Substitutions in a minibinder designed against human Mucin-6

The target was human Mucin-6 (MUC6).

Target sequence: GHCSLEGGSFVTTFDARPYRFHGTCTYILLQSPQLPEDGALMAVYDKSGVSHSETSLVAVVYLSRQDKIVISQDEVVTNNGEAKWLPYKTRNITVFRQTSTHLQMATSFGLELVVQLRPIFQAYVTVGPQFRGQTRGLCGNFNGDTTDDFTTSMGIAEGTASLFVDSWRAGNCPAALERETDPCS

Starting minibinder sequence: SEEEKIKEIREEVKKLIYESTKLLEEAKSAGDLQATRMLLNAISLLMEALKTGDPEKISEALLKLSIALIEVAEKRGDPEAVELLLEAQELLRKALKTGDPELIKEAIKLIKEAAELLG

Structure prediction before any mutation:
């Protein structure tokens, strides 16, 4: 399964459902029982222009009980707040420079993250087949059915991206509805 | 009857989800990513379990919730809430082994009491 986070706050789910949103918050991209220790992959978005509706990805965070791995647009990788030299290894996770412009986080539990650092900060999430039907968050539920990919954190399938995205907030930030007056969302 | 007990459990779970959602919003407001991810996961699992009515899934989701609430309780320095939640976990593990719905009801009471201390 593949989920992508591309410039202009565009997301394509594991079931290939595309959407766009505008927000300046930390969001849950992926949670699953397949991630050890209740792990979560999160995305941080911030303003990218002068208008409130222009937001972009600025960091990707993998958070578990033991680790808080942050890969940010300033090209620094940290774990629990400490900068790390690449390649960086834990028991289950390796972060390394794939190319001059791409970093990769590989795991033993079927999650792979590729982060494009330049020219635009983007992220590509790949999960193994064991994740099928067992994901939640902005990347959708990976069940082969795009009609319920906008399932909120409370289990409600929405028809629009804005309520779905807002339900997956992981921090104090304005509700996405105030920013979703753009007819393209 | 067992059906009546399960219906009662489902009603109590709904109330607990409401209380836990208030704590989730507080964690979000504080920028507490650990509490937020744990509460989001637990509440989502409870909502899914509630749709099925499966007591095993309800018990598993309640265990997740108790772990999330311990994170909140420890951060606030509330050892009474921690003790209630640890007792609830023991009851839920026993409920999973025995299939006894009365143990689930008792655990829910303890978790609600802990949530009230934290709210």
């Amino acid at each position: 399964g593949h989920c992508s986070l591309e410039g202009g706050s565009f997301v394509t789910t594991f079931d290939a459902r595309p959407y766009r949103f505008h927000g300046t918050c930390t969001y849950i991209l992926l949670q699953s029982p397949q991630l050890p220790e209740d792990g979560a992959l999160m995305a941080v978005y911030d303003k990218s222009g002068v208008s409130h509706s222009e937001t972009s990805l600025v960091a990707v965070v993998y958070l578990s009980r033991q680790d808080k791995i942050v890969i940010s647009q300033d090209e620094v990788v940290t774990n629990n707040g400490e900068a790390k030299w690449l390649p960086y290894k834990t028991r289950n996770i390796t972060v390394f420079r794939q190319t001059s412009t791409h970093l990769q986080m590989a795991t033993s539990f079927g999650l792979e993250l590729v982060v494009q650092l330049r020219p635009i900060f983007q992220a590509y999430v790949t999960v193994g087949p064991q994740f099928r039907g067992q994901t939640r968050g902005l990347c959708g539920n990976f069940n082969g059915d795009t009609t319920d990919d906008f399932t909120t954190s409370m289990g409600i399938a929405e028809g629009t991206a804005s309520l779905f995205v807002d339900s997956w907030r992981a921090g104090n930030c304005p509700a996405a509805l105030e920013r979703e007056t753009d007819p393209c969302s | 009857s067992e059906e009546e007990k399960i219906k009662e459990i489902r009603e109590e779970v709904k109330k607990l989800i409401y209380e836990s959602t208030k704590l989730l919003e507080e964690a979000k407001s504080a920028g507490d990513l650990q509490a937020t991810r744990m509460l989001l996961n637990a509440i989502s699992l409870l909502m899914e379990a509630l749709k099925t009515g499966d007591p095993e899934k309800i018990s598993e989701a309640l265990l997740k919730l108790s772990i999330a609430l311990i994170e909140v309780a420890e951060k606030r320095g509330d050892p009474e809430a921690v003790e209630l939640l640890l007792e609830a976990q023991e009851l839920l593990r026993k409920a999973l082994k025995t299939g006894d719905p009365e143990l689930i009801k008792e655990a829910i009471k303890l978790i609600k009491e802990a949530a009230e201390l934290l709210g």

All structures and binding outcomes described here were computational predictions, and none was measured experimentally.

1. The first design carried M47L in helix 2 of the binder, where the methionine had rested against target M154. It was predicted to bind more tightly than the starting minibinder and became the parent sequence. Leucine kept the same contact, and its less flexible hydrocarbon side chain may have settled against the target methionine at a lower conformational cost.

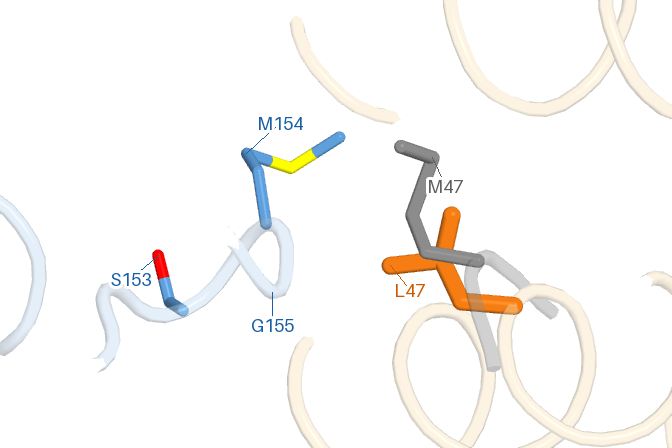
M47L beside target S153, M154 and G155, with the old side chain in gray, the new one in orange and target residues in blue. The close-ups each come from a single predicted structure, whose polar contacts are dashed; the text counts only contacts that most of the models share.

2. K64Q, in helix 3, replaced a lysine that formed a salt bridge with target D38. The substitution was predicted to impair binding severely and was not kept. The binder could no longer be placed reliably on the target. This suggested that the charge pair helped to anchor it and that a neutral amide was a poor replacement.

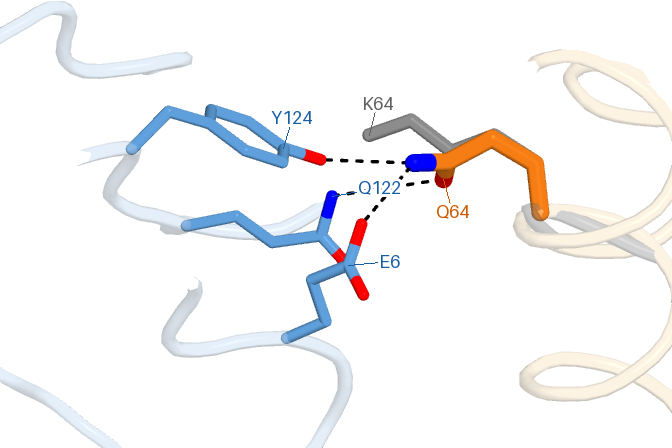
K64Q with target E6, Q122 and Y124, the parent binder superimposed on the new pose.

3. T36Y put a tyrosine in helix 2, where threonine had touched target A170. This design was expected to be a much weaker binder, so the parent sequence stood. No dependable binding arrangement emerged, possibly because the aromatic ring was too large for the space beside the target alanine.

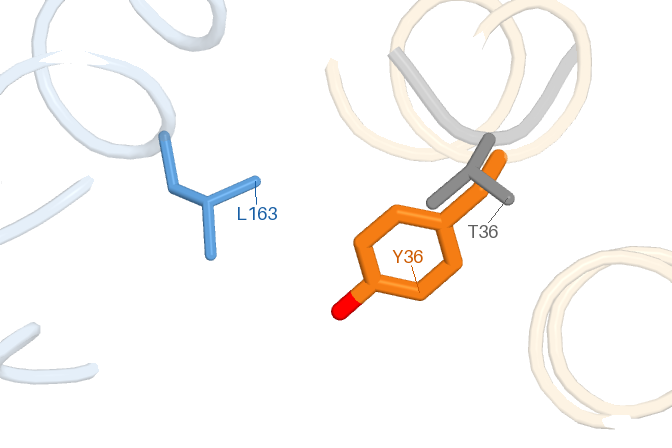
T36Y with target L163, the parent binder superimposed on the new pose.

4. Q34L changed a helix 2 glutamine that lay against target L63 and hydrogen-bonded to the backbone of target S64. Binding was predicted to be far weaker, and the substitution was dropped. The position of the binder became uncertain. Leucine could offer nonpolar contact but no side-chain hydrogen bond, making loss of that bond a likely cause.

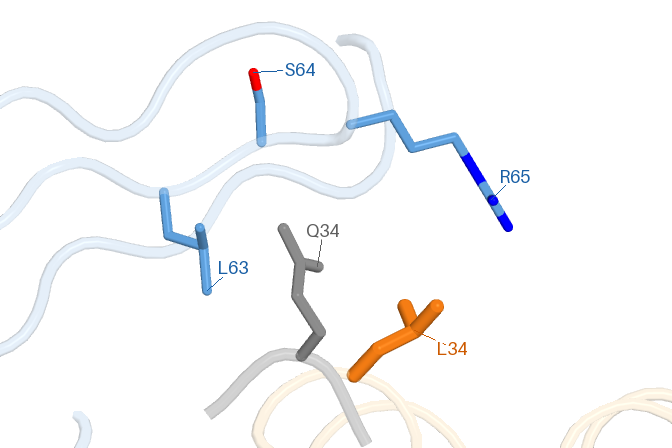
Q34L near target L63, S64 and R65.

5. T36V exchanged the helix 2 threonine facing target A170 for valine. It was expected to enhance affinity and was added to the parent sequence. Valine preserved the contact, while binder K28 lost a hydrogen bond to the backbone of target S167. Because valine resembles threonine in shape but has a methyl in place of the hydroxyl, this result and that for tyrosine suggested a preference for a compact, nonpolar side chain.

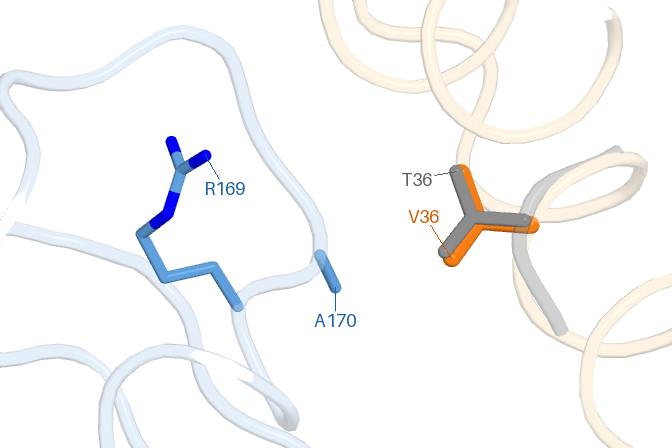
T36V beside target R169 and A170.

6. K28H altered a helix 1 lysine that ran along target R169 and A170, hydrogen-bonded to the R169 backbone and shared a main-chain hydrogen bond with target N172. The design was predicted to bind much more weakly and was set aside. Its placement was too uncertain for contacts to be assigned. Histidine, shorter and mostly uncharged, probably could not reproduce the reach of lysine along this target loop.

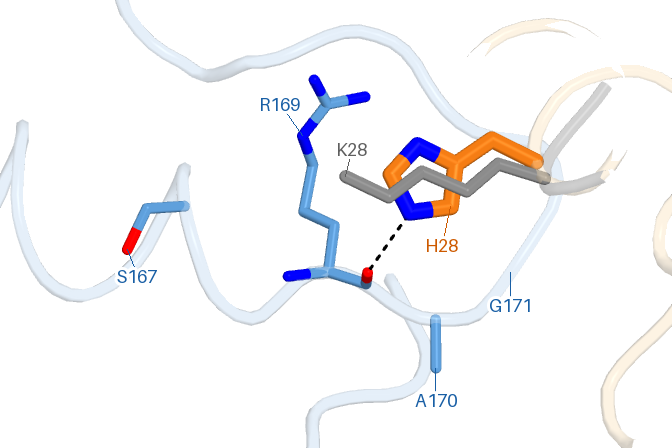
K28H with target S167, R169, A170 and G171.

7. L40M replaced a helix 2 leucine in contact with target I28 and W168. Predicted binding was essentially unchanged, and the parent sequence was retained. Methionine touched the same residues. Elsewhere, binder S29 gained a hydrogen bond to target N172 and binder K64 added contact with target D38, while binder K28 and L33 lost interactions with the target loop spanning R169 to N172. These changes may have offset one another.

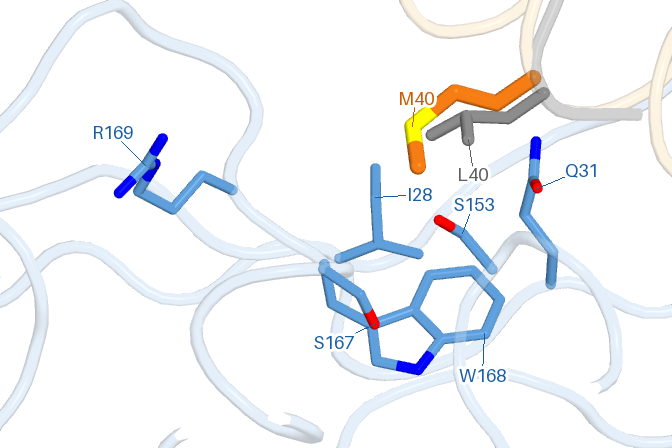
L40M among target I28, S153, W168 and R169.

8. L40F placed phenylalanine at the same site, where leucine met target I28 and W168. This substitution was predicted to improve binding and was carried forward. The ring kept both partners and also reached target S153 and R169, so it probably filled the site better than leucine or methionine. Other contacts shifted too: binder T21 replaced I43 against target M154, and binder L33 traded target A170 for L63.

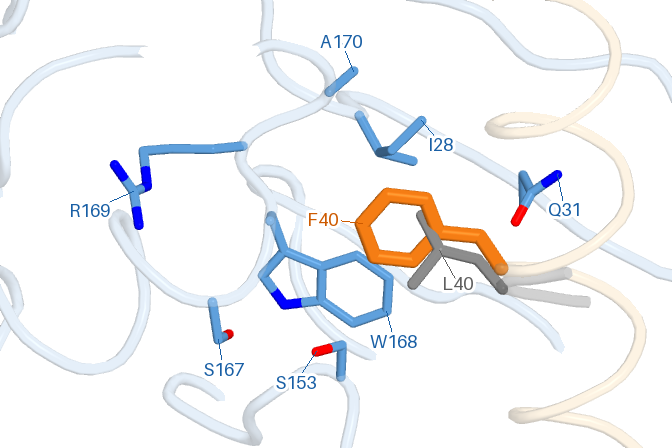
L40F among target I28, S153, W168, R169 and A170.

9. R37N/S44F changed two helix 2 residues. Binder R37 had hydrogen-bonded to the backbone of target E37 and D38, bonded through its own backbone to target Q31, and touched target A40, L63 and S64; binder S44 had hydrogen-bonded to target R136. The design was expected to bind about as well as the parent sequence and was not adopted. Asparagine kept the bonds to target Q31 and D38, added a side-chain bond to Q31 and touched target M42, but lost the other arginine contacts. Phenylalanine lay against target R136 and G155 without the hydrogen bond. Gains may have balanced losses, although the separate effects were unknown.

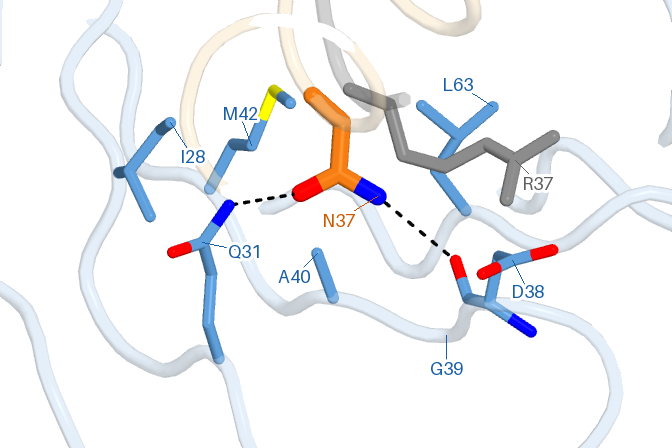
R37N with target Q31, D38, A40, M42 and L63.

10. Q34L was tested again, now with V36 and F40 in the binder; the glutamine still contacted target L63 and the backbone of target S64. The substitution was expected to reduce affinity sharply and was again rejected. Leucine only grazed target L63 and made no hydrogen bond, and neighbouring binder L33 lost contact with target M42 and L63. Agreement across both backgrounds supported a role for the glutamine amide in holding this part of the helix to the target.

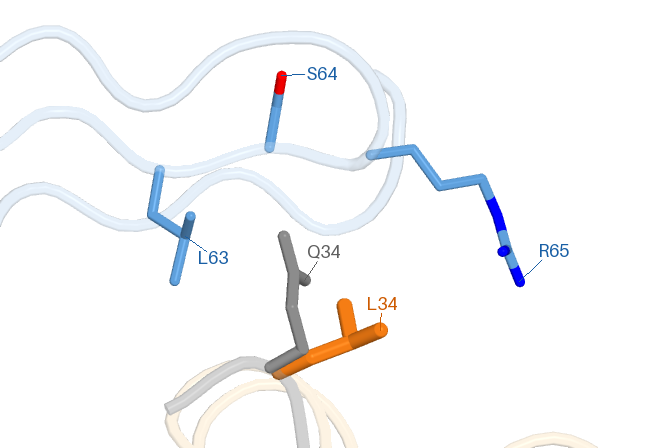
Q34L beside target L63, S64 and R65.

11. S44A/I67E replaced the helix 2 serine that hydrogen-bonded to target R136 and a helix 3 isoleucine with no consistent target contact. The design was predicted to bind slightly more tightly and became the parent sequence. Alanine stayed against target R136 without the hydrogen bond. Glutamate formed a salt bridge with target R65 but also lay near the negatively charged target D38. Repulsion or the lost bond may have limited the benefit of the new charge pair, though neither substitution was tested alone.

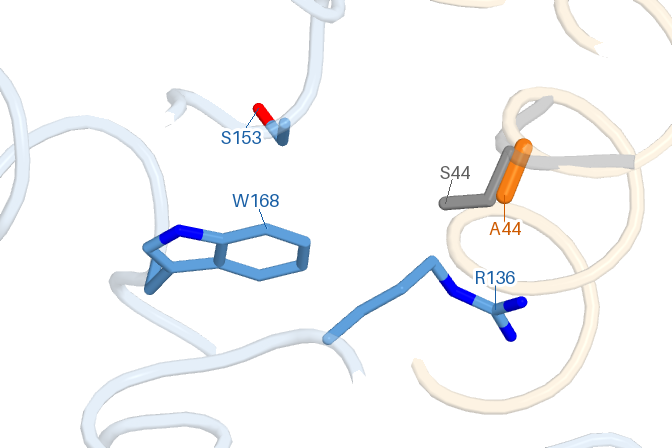
S44A with target R136, S153 and W168.

12. R37Q/L47H, both in helix 2, removed the arginine that bonded to the backbone of target E37 and D38 and the leucine resting on target M154. A much weaker binder was expected, and neither substitution was kept. Glutamine hydrogen-bonded to target Q31 and the backbone of target D38 and G39, while histidine touched target M154 and bonded to its backbone. These contacts did not readily explain the decline. A polar ring may have suited the target methionine poorly, but that effect could not be separated from loss of the arginine.

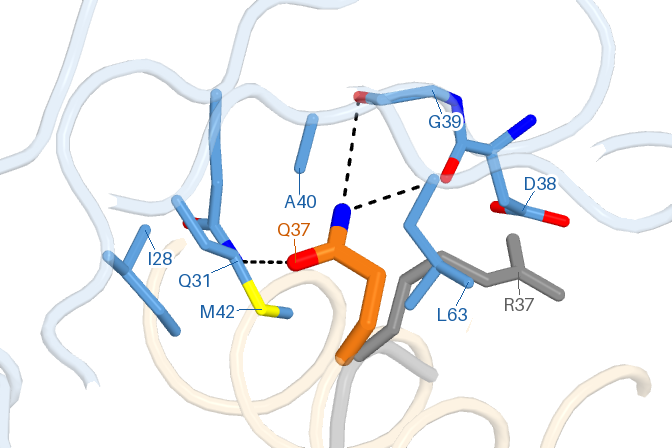
R37Q with target Q31, D38, G39, A40 and L63.

13. I43W enlarged a helix 2 residue that had only brushed target S153 and M154. It was predicted to impair binding, and isoleucine was retained. Tryptophan and binder I17 both came into contact with target M154, but binder T21 lost that contact and binder F40 no longer reached target R169. The bulky indole may have disturbed the fit of its neighbours.

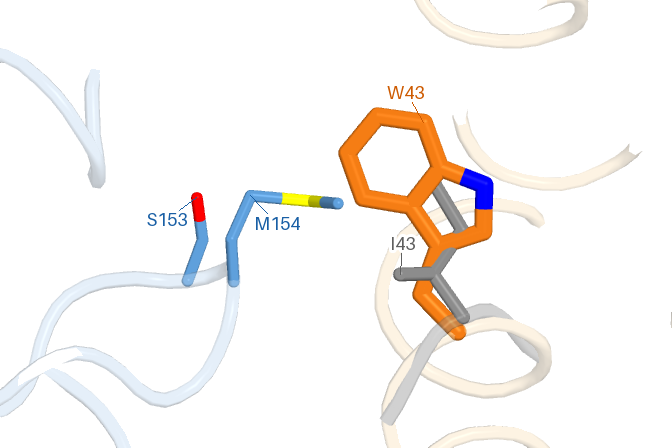
I43W beside target S153 and M154.

14. M38E/N41S changed a helix 2 methionine in marginal contact with target R65 and a nearby asparagine that hydrogen-bonded to target D38 and R136. The design was predicted to bind more weakly than the parent sequence and was discarded. Glutamate formed a salt bridge with target R65, while serine kept the bond to target D38 but not that to R136. The shorter reach of serine, or added negative charge near binder E67 and target D38, may have outweighed the salt bridge; the two substitutions were not examined separately.

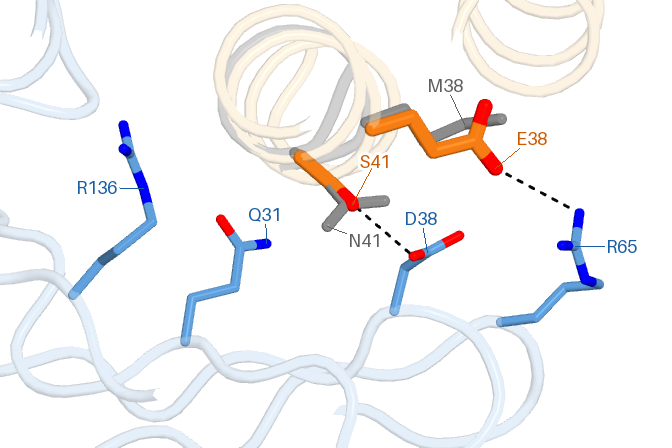
M38E/N41S with target Q31, D38, R65 and R136.

The best overall was design 11, which carried T36V/L40F/S44A/M47L/I67E. It was predicted to bind far more tightly than the starting minibinder, and its interface was modelled with confidence.

Final minibinder sequence: SEEEKIKEIREEVKKLIYESTKLLEEAKSAGDLQAVRMLFNAIALLLEALKTGDPEKISEALLKLSEALIEVAEKRGDPEAVELLLEAQELLRKALKTGDPELIKEAIKLIKEAAELLG

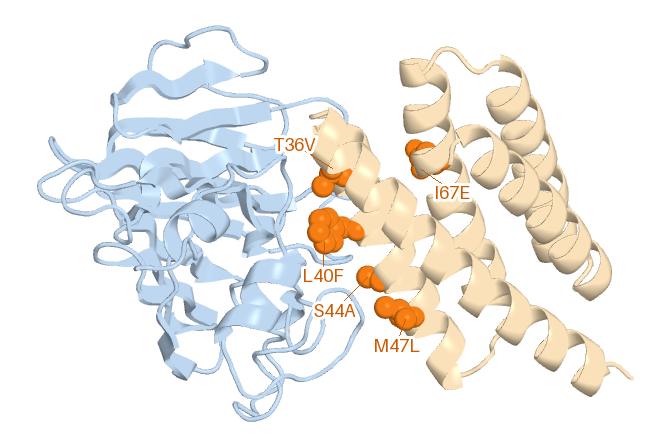
The whole final complex, with the target in pale blue, the binder in pale orange and the side chains that differ from the start as orange spheres.

Overall, the predictions favored a binder that presented helix 2 to this target, supported by helices 1 and 3. The preferred nonpolar side chains matched the space available: a compact valine at binder position 36 against target A170, phenylalanine at 40 against target I28 and W168, and leucine at 47 against target M154. The polar binder residues with the clearest support were K28 along the target R169 loop, Q34 bonded to the target S64 backbone, and K64 paired with target D38.

Binder R37 and N41 supplied further hydrogen bonds around target D38, although they were varied only in paired substitutions. Alanine at 44 and glutamate at 67, facing target R136 and R65 respectively, were slightly favored as a pair. The predictions argued against large aromatic residues at binder positions 36 and 43, histidine at 28, loss of the amide at 34 and loss of the positive charge at 64. They also cautioned against judging a design by a new hydrogen bond or salt bridge alone, since both appeared in designs expected to bind more weakly.